A valine near the end of a long, greasy strand is the landmark of this site. The strand begins with basic residues, continues through a stretch of isoleucines and valines, and offers its backbone edge to a partner. It belongs to our target, a ribosomal protein eL8/eL30/eS12/Gadd45 domain-containing protein from a Clostridiaceae bacterium.

Target sequence: MRRKIQLGIIVVVGISEKSKSYLGLARRAGKLAIGQDKTLQAIRVRESALVILSEDCGTAAERKIRGKAKTASVKVLTLGTRTELGQAIGLAPVSALAVLDRGFAAIIEKYENSNRVLVED

Starting design, a 65-residue minibinder: SLTLGYEGNFDPKTGIYTQKMWVEGEDITDEEEKEIRKIMLKIMLKIAKIMKKELAKYLEELKNQ

Structure prediction before any mutation:
């Protein structure tokens, strides 16, 4: 009996303009932890609603942040380059952010849901 | 014997990378199919992570031209 097993995955590369706008608003509202150390601290003290890592984040930093976020049940999205994240919030390149407000986090998650597995017909 | 296929496509206008993988063979059991799907997903997620990094750099280079 011959079988064909097929899987498809859609990957969104980069960060949407809408998410960039909401990150900028989150920073202006004081609801953004900026940089690796402040992101880790926000996770540790349970203030992070969402973690954002750049696509070009270093492997060691990525592993550490993902590990701490998993322990705290905080979702991690990989969005954009360090330069794109910095531009979204009016700063130099940055590899990690924590969104500290659930409202901003939910909106960003809604627009950036990627890496979804598509089951074959 | 098993045959494996993989196809990836990137649209720089939308920023969407689509990937498809398939495995074909004779006498694949239901239990073997479940294991094959787990392996395929693992491989595809690893490729997706690499492609996100590489294509993000490519898009940034295009913006800087």
């Amino acid at each position: 009996m011959r079988r064909k097993i097929q899987l498809g995955i859609i990957v969104v590369v980069g960060i949407s303009e809408k998410s960039k706008s909401y990150l900028g608003l989150a920073r202006r509202a004081g609801k953004l932890a900026i940089g690796q150390d402040k992101t880790l601290q926000a996770i540790r003290v349970r203030e992070s609603a969402l973690v954002i890592l750049s696509e070009d984040c270093g492997t060691a930093a990525e592993r550490k942040i993902r590990g701490k976020a998993k322990t705290a049940s905080v979702k991690v999205l990989t969005l954009g380059t360090r330069t794109e994240l910095g531009q979204a919030i009016g700063l130099a390149p940055v590899s990690a952010l924590a969104v500290l407000d659930r409202g901003f986090a939910a909106i960003i998650e809604k627009y950036e849901n990627s890496n979804r597995v598509l089951v074959e017909d | 014997s098993l045959t494996l296929g993989y196809e990836g496509n990137f649209d720089p206008k939308t920023g969407i990378y689509t990937q498809k993988m398939w495995v074909e063979g004779e006498d694949i059991t239901d239990e073997e199919e479940k294991e094959i799907r787990k392996i395929m997903l693992k491989i595809m997620l690893k490729i997706a992570k690499i492609m996100k990094k590489e294509l993000a750099k490519y898009l940034e280079e295009l913006k800087n031209q």

That valine is Val13, and the starting binder touches it with Phe10 and Leu55. The binder's second strand pairs with the target's strand through backbone hydrogen bonds, while its helix covers the target's hydrophobic side chains and reaches across to target Glu55. Every structure and binding effect here is a computational prediction, with no experimental measurement behind it.

## Candidate 1: G15R

G15R, in the binder's second strand, is predicted to boost binding. Glycine offers only a backbone hydrogen bond to target Val13. Arginine keeps it, adds another to the same residue's backbone, and lies against target Ile15 and Ser16. Its long, polar-tipped side chain probably extends the interface into this loop. Arg15 joins the running best.

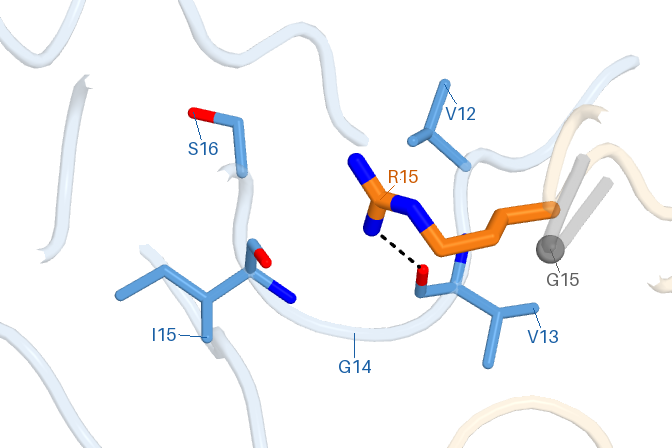
G15R beside target Val13, Ile15 and Ser16, with the old side chain in gray, the new one in orange and target residues in blue. Throughout, dashed lines are the polar contacts of just the one model drawn; a bond that most other predictions lack is treated as absent in the text.

## Candidate 2: K53R

With K53R in the binder's helix, computed binding goes up. Lysine rests against target Glu55 and Asp56, whereas arginine only grazes Glu55. Both bring positive charge to an acidic loop, and the thinner contact does not explain the gain. The mutation is carried forward.

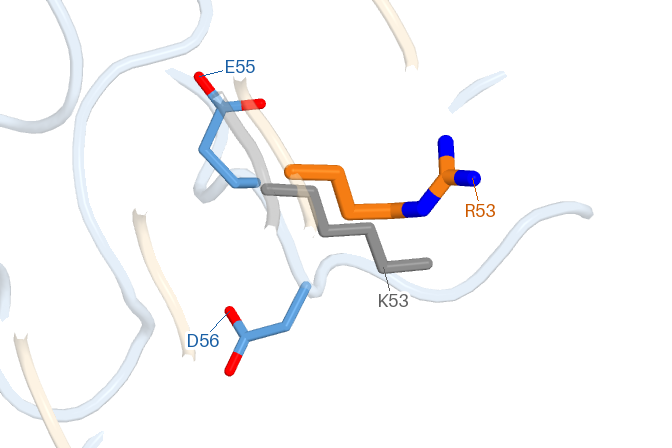
K53R near target Glu55 and Asp56.

## Candidate 3: R15G

R15G restores the original glycine, and the modelled interface deteriorates. The backbone pairing with target Val13 survives, but the extra hydrogen bond and the contact with target Ile15 disappear. This supports the idea that the arginine side chain contributes beyond strand pairing, and Arg15 stays.

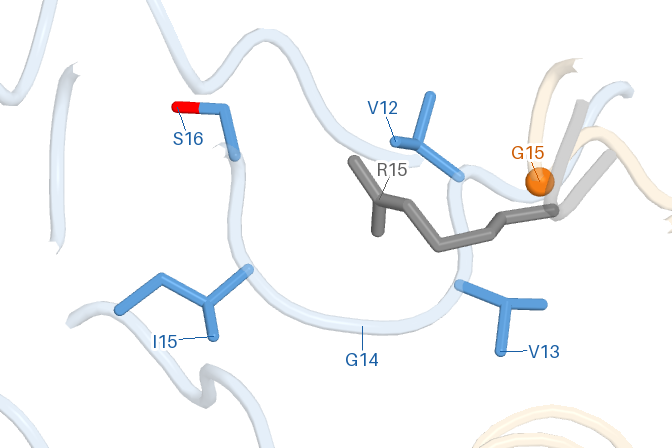
R15G alongside the target stretch from Val12 to Ser16.

## Candidate 4: L2K

L2K leaves computed binding essentially unchanged. The position lies in a loop at the binder's N-terminus, where neither leucine nor lysine makes lasting contact with the target. Elsewhere, binder Lys20 settles against target Gln6, with no evident benefit. The running best keeps Leu2.

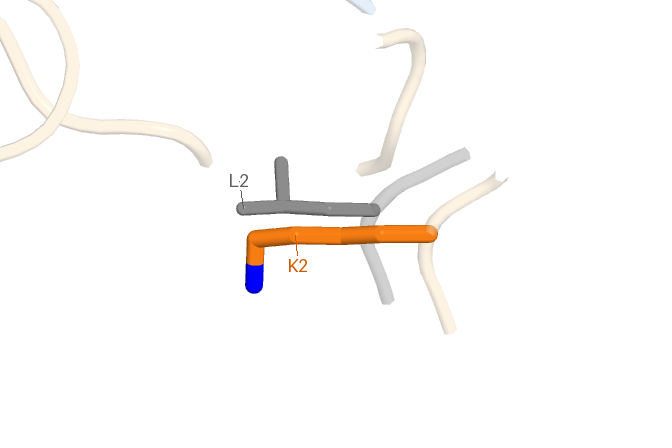
L2K, with no target residue close enough to draw.

## Candidate 5: L55P

L55P is computed to be strongly unfavorable. Leucine sits in the binder's helix against target Val13; proline still reaches that valine and also touches target Glu55. However, binder Lys52 loses its salt bridge to Glu55 and its hydrogen bond to the backbone of target Thr78, and binder Arg53 ends up near the like-charged target Arg66. Proline lacks the amide hydrogen that a helix relies on, so it may distort this stretch. Leu55 is retained.

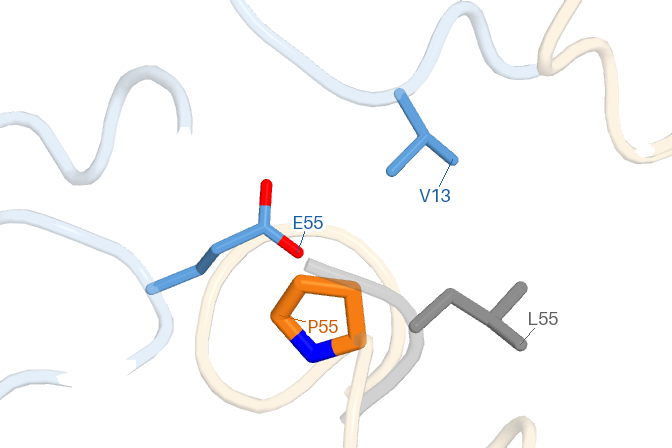
L55P with target Val13 and Glu55, the old binder laid onto the new pose.

## Candidate 6: K52D

Computed binding goes down with K52D. From the binder's helix, lysine touches target Val11, forms a salt bridge with Glu55 and hydrogen bonds to the Thr78 backbone. Aspartate finds other target partners, the Gly14 backbone and Arg116, but puts a negative charge beside Glu55. The new interactions apparently cannot replace the old ones, and the mutation is dropped.

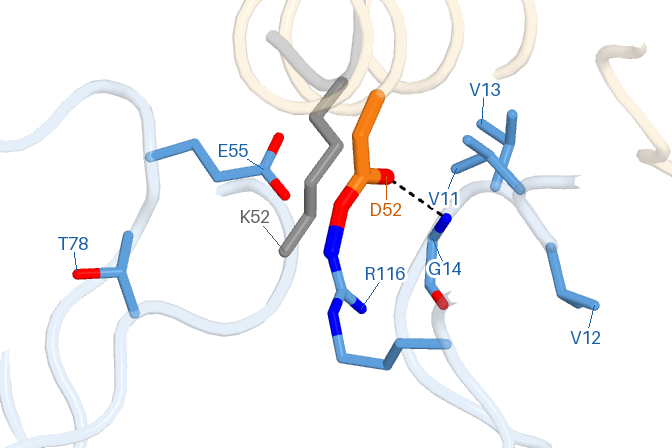
K52D among target Val11, Gly14, Glu55, Thr78 and Arg116.

## Candidate 7: K52H

K52H is predicted to diminish binding sharply. Histidine preserves contact with target Val11 and Glu55 and hydrogen bonds to the Val12 backbone, but the salt bridge and the Thr78 bond are gone. Binder Glu60 also loses its hydrogen bond to target Thr81.

Since this mostly neutral ring fares worse than aspartate, charge repulsion cannot be the whole story. What both replacements lack is lysine's long reach and positive tip. Lys52 remains.

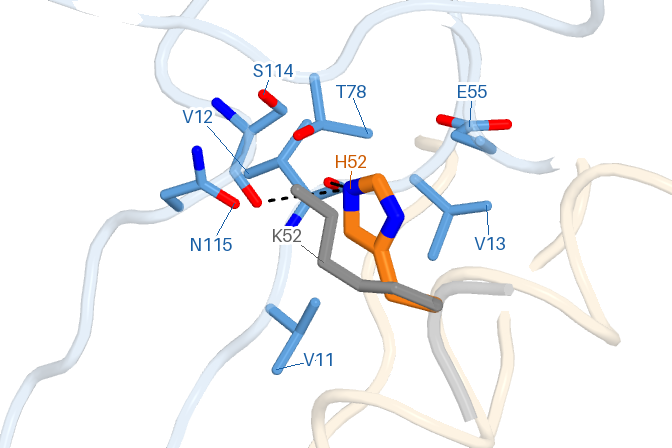
K52H near target Val11, Val12, Glu55 and Thr78.

## Candidate 8: L55E

The modelled interface deteriorates with L55E. Where leucine rests on target Val13, glutamate hardly makes contact, as might be expected of a charged group facing a hydrophobic one. Binder Arg15 gains a salt bridge to target Glu84 but loses its extra bond to Val13, and binder Met44 and Leu45 slip off target Gly8 and Ile9. The running best is unchanged.

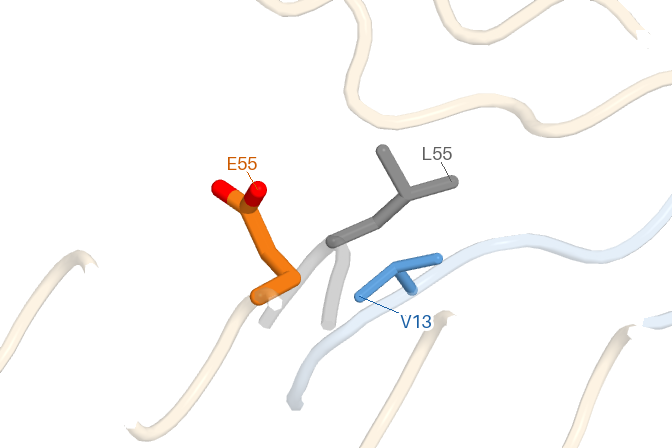
L55E next to target Val13.

## Candidate 9: G25A

G25A, in the binder's second strand, is computed to be about neutral. Alanine makes the same backbone hydrogen bond to target Arg3 as glycine, and its methyl group adds no contact. Binder Ile28 leaves target Ile5 and binder Arg37 loses a bond to the target's Gln6 backbone, at little apparent cost. Gly25 stays.

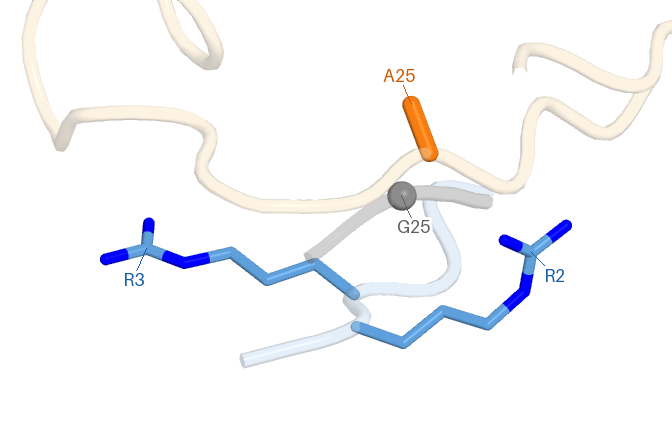
G25A beside target Arg2 and Arg3.

## Candidate 10: L55A

L55A is predicted to diminish binding. Alanine suits a helix and still touches target Val13, but offers much less hydrophobic surface than leucine. Binder Arg15 picks up a hydrogen bond to the target's Ile15 backbone without making up the difference. Together with proline and glutamate, this suggests that the position needs a sizeable, nonpolar, helix-friendly residue. Leucine is kept.

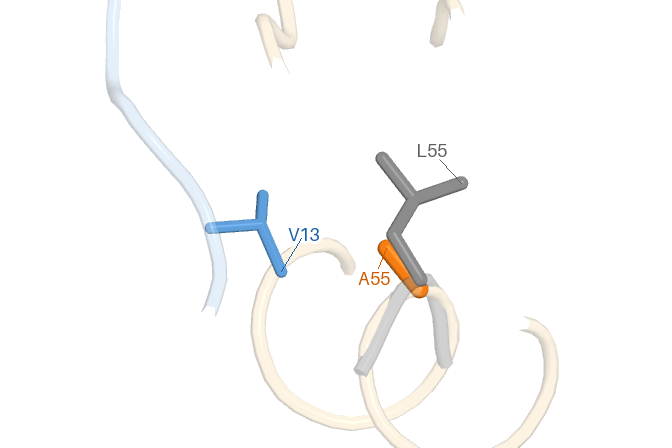
L55A facing target Val13.

## Candidate 11: G8P

The modelled interface improves with G8P, in the binder's first strand. Neither residue has a persistent target contact. Elsewhere, binder Thr18 meets target Ile10, Lys20 meets target Gln6, and Lys63 forms a salt bridge with target Glu17, while Arg37 loses its bond to the Gln6 backbone. Proline restricts backbone motion, so the effect may come indirectly through the binder's shape. Pro8 enters the running best.

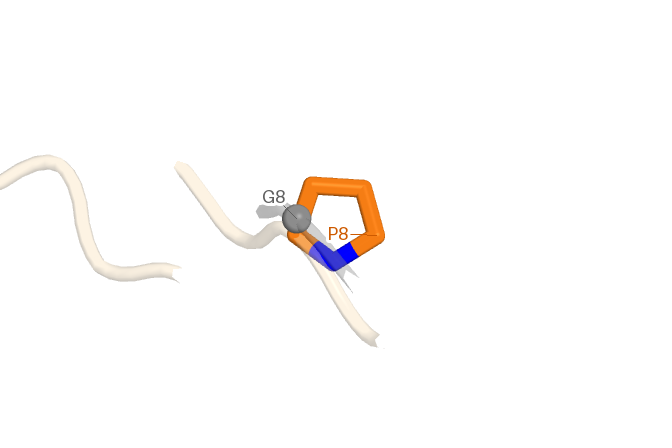
G8P, too far from the target for any of its residues to be drawn.

## Candidate 12: M44Y

M44Y is computed to be unfavorable. Methionine reaches from the binder's helix to target Leu7, Gly8 and Ile9. Tyrosine keeps these contacts, adds target Leu118, and hydrogen bonds to the Gly8 and Ile9 backbone. Yet its binder neighbors Met40 and Leu45 lose touch with target Gln6 and Ile9. The rigid ring may fit less comfortably than flexible methionine, which stays in place.

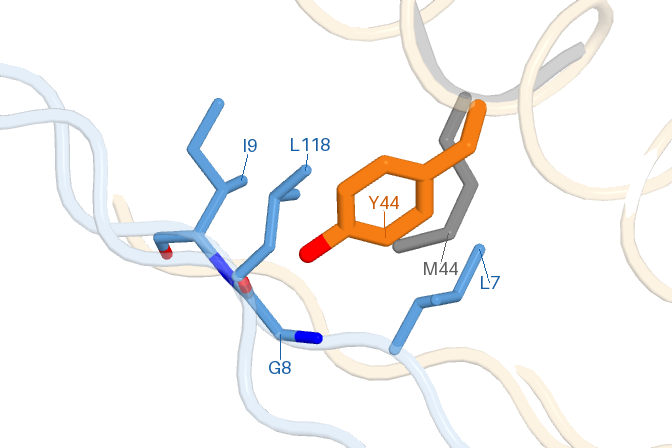
M44Y against target Leu7, Gly8, Ile9 and Leu118.

## Candidate 13: T29D+A48V

With T29D+A48V, computed binding goes down. In the binder's loop, Thr29 only brushes target Arg3, while Asp29 hydrogen bonds to it through its own backbone. In the helix, Val48 extends alanine's contact with target Ile9 to Val11. Meanwhile binder Gln19, Lys20 and Lys52 lose interactions with target Ile9, Gln6 and Thr78, respectively. Branched valine could be crowding the interface, but neither mutation is tested alone, and both are discarded.

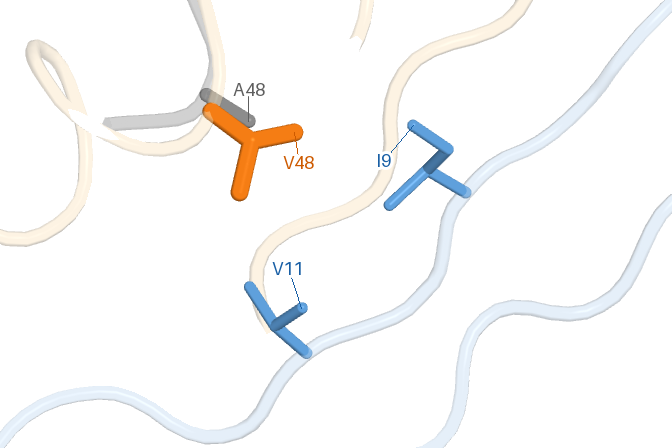
A48V with target Ile9 and Val11.

## Candidate 14: I36Y+K42P

I36Y+K42P, both in the binder's helix, is predicted to boost binding. Tyr36 rests on target Ile5, as isoleucine does, and position 42 stays clear of the target with either residue. Binder Lys20 and Met40 both lose contact with target Gln6. These contacts do not account for the gain, and proline is an unusual fit for a helix. The pair is carried forward with neither mutation credited individually.

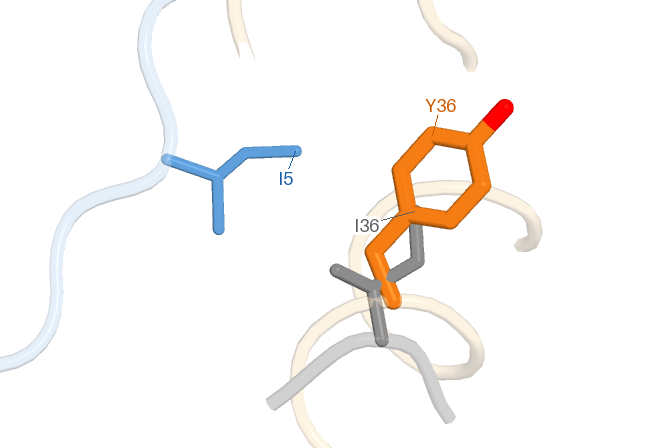
I36Y beside target Ile5.

## Candidate 15: L41E

The modelled interface deteriorates with L41E, in the binder's helix. Leucine only skims target Leu7, whereas glutamate presses against Leu7 and Val117. The likely drawback is placing a charge among hydrophobic side chains. Binder Arg37 also loses its salt bridge to target Asp121, and binder Met40 leaves Leu7, although Tyr36 and Arg37 now touch it. Leu41 is retained.

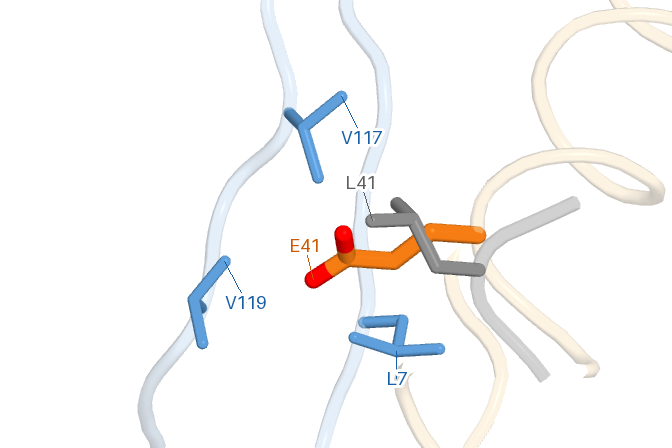
L41E near target Leu7, Val117 and Val119.

## Candidate 16: R37E

R37E is computed to be unfavorable. From the binder's helix, arginine lays its long side chain against target Ile5 and forms a salt bridge with Asp121. Glutamate shifts to target Leu7 and Val119 and brings a like charge close to Asp121, while binder Met40 loses Leu7. Trading attraction for repulsion plausibly contributes to the decline, and the mutation is set aside.

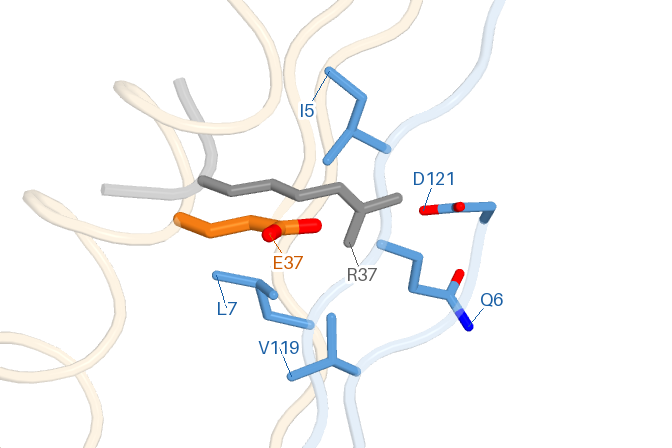
R37E among target Ile5, Leu7, Val119 and Asp121.

## Candidate 17: R37W

Computed binding goes down with R37W. Tryptophan spreads over target Ile5, Gln6 and Leu7 but cannot form arginine's salt bridge to Asp121. Binder Met40 and Met44 lose their contacts with target Leu7 and Gly8. Both replacements at this position give up the salt bridge and disturb Met40, suggesting that arginine's charge and slender shape suit the spot. Arg37 stays.

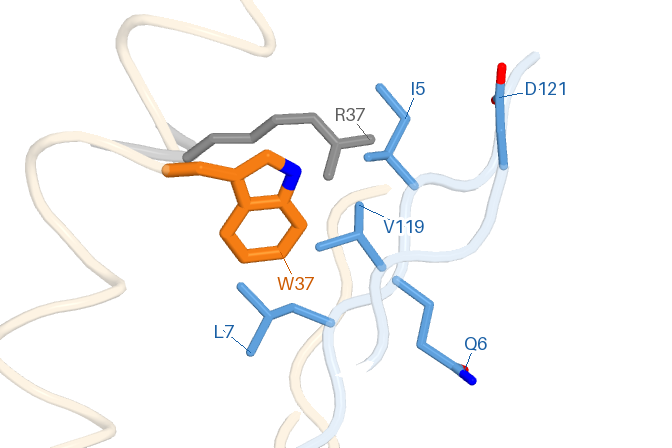
R37W with target Ile5, Gln6, Leu7 and Asp121.

## Candidate 18: Y17Q

Y17Q, in the binder's second strand, is predicted to diminish binding greatly. Glutamine keeps tyrosine's backbone hydrogen bond and side-chain contact with target Val11. However, binder Arg15, Thr18 and Tyr36 lose contact with target Val12, Ile10 and Ile5, even as a few contacts form elsewhere. The broad aromatic ring may cover the valine and support the pairing in a way that a flexible, polar chain cannot. Tyr17 is kept.

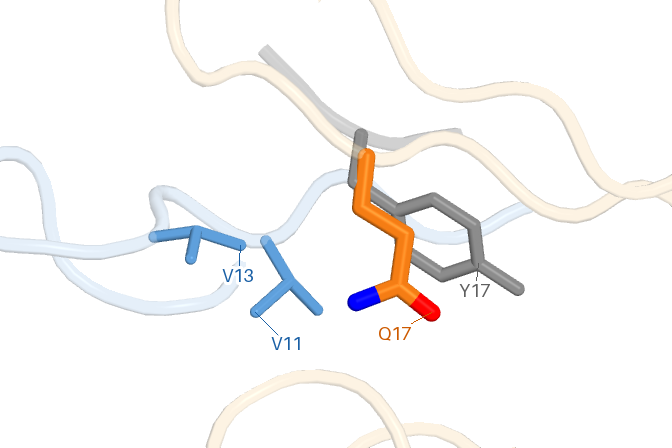
Y17Q beside target Val11 and Val13.

## What this target wants

The best design overall is candidate 14, which carries G8P+G15R+I36Y+K42P+K53R. Its interface is modelled with confidence, and its predicted binding is far better than that of the starting design.

Final sequence: SLTLGYEPNFDPKTRIYTQKMWVEGEDITDEEEKEYRKIMLPIMLKIAKIMKRELAKYLEELKNQ

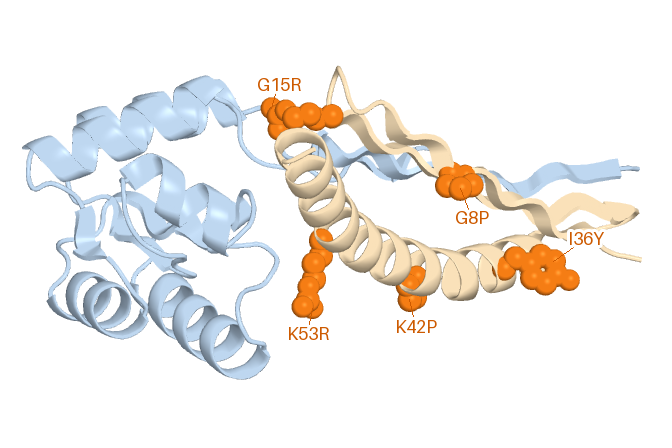
The final complex, with the target in pale blue, the binder in pale orange and the side chains that differ from the start as orange spheres.

The predictions favor a binder that pairs a strand with the target's backbone from Arg3 to Val13 and covers the adjoining hydrophobic side chains with a helix. On the binder's strand, they favor arginine at position 15, reaching into the loop past Val13, and aromatic Tyr17 over target Val11. On its helix, they favor flexible Met44 over target Leu7 to Ile9, nonpolar Leu41, and a full-sized hydrophobic Leu55 against Val13.

Around this core, long positive side chains are preferred where the target is acidic: binder Lys52 at target Glu55, and binder Arg37 at target Asp121. Binder Glu24, Glu26, Asp30 and Glu33 complement target Arg2 and Arg3, though their contribution is untested.

The models disfavor acidic residues at binder positions 37, 41, 52 and 55, bulky rings at 37 and 44, histidine at 52, glutamine at 17, and alanine or proline at 55. Proline is accommodated at 8 and, alongside Tyr36, at 42, both out of contact with the target. Extra contacts at a mutated position are no guarantee of better predicted binding, especially when its neighbors lose theirs.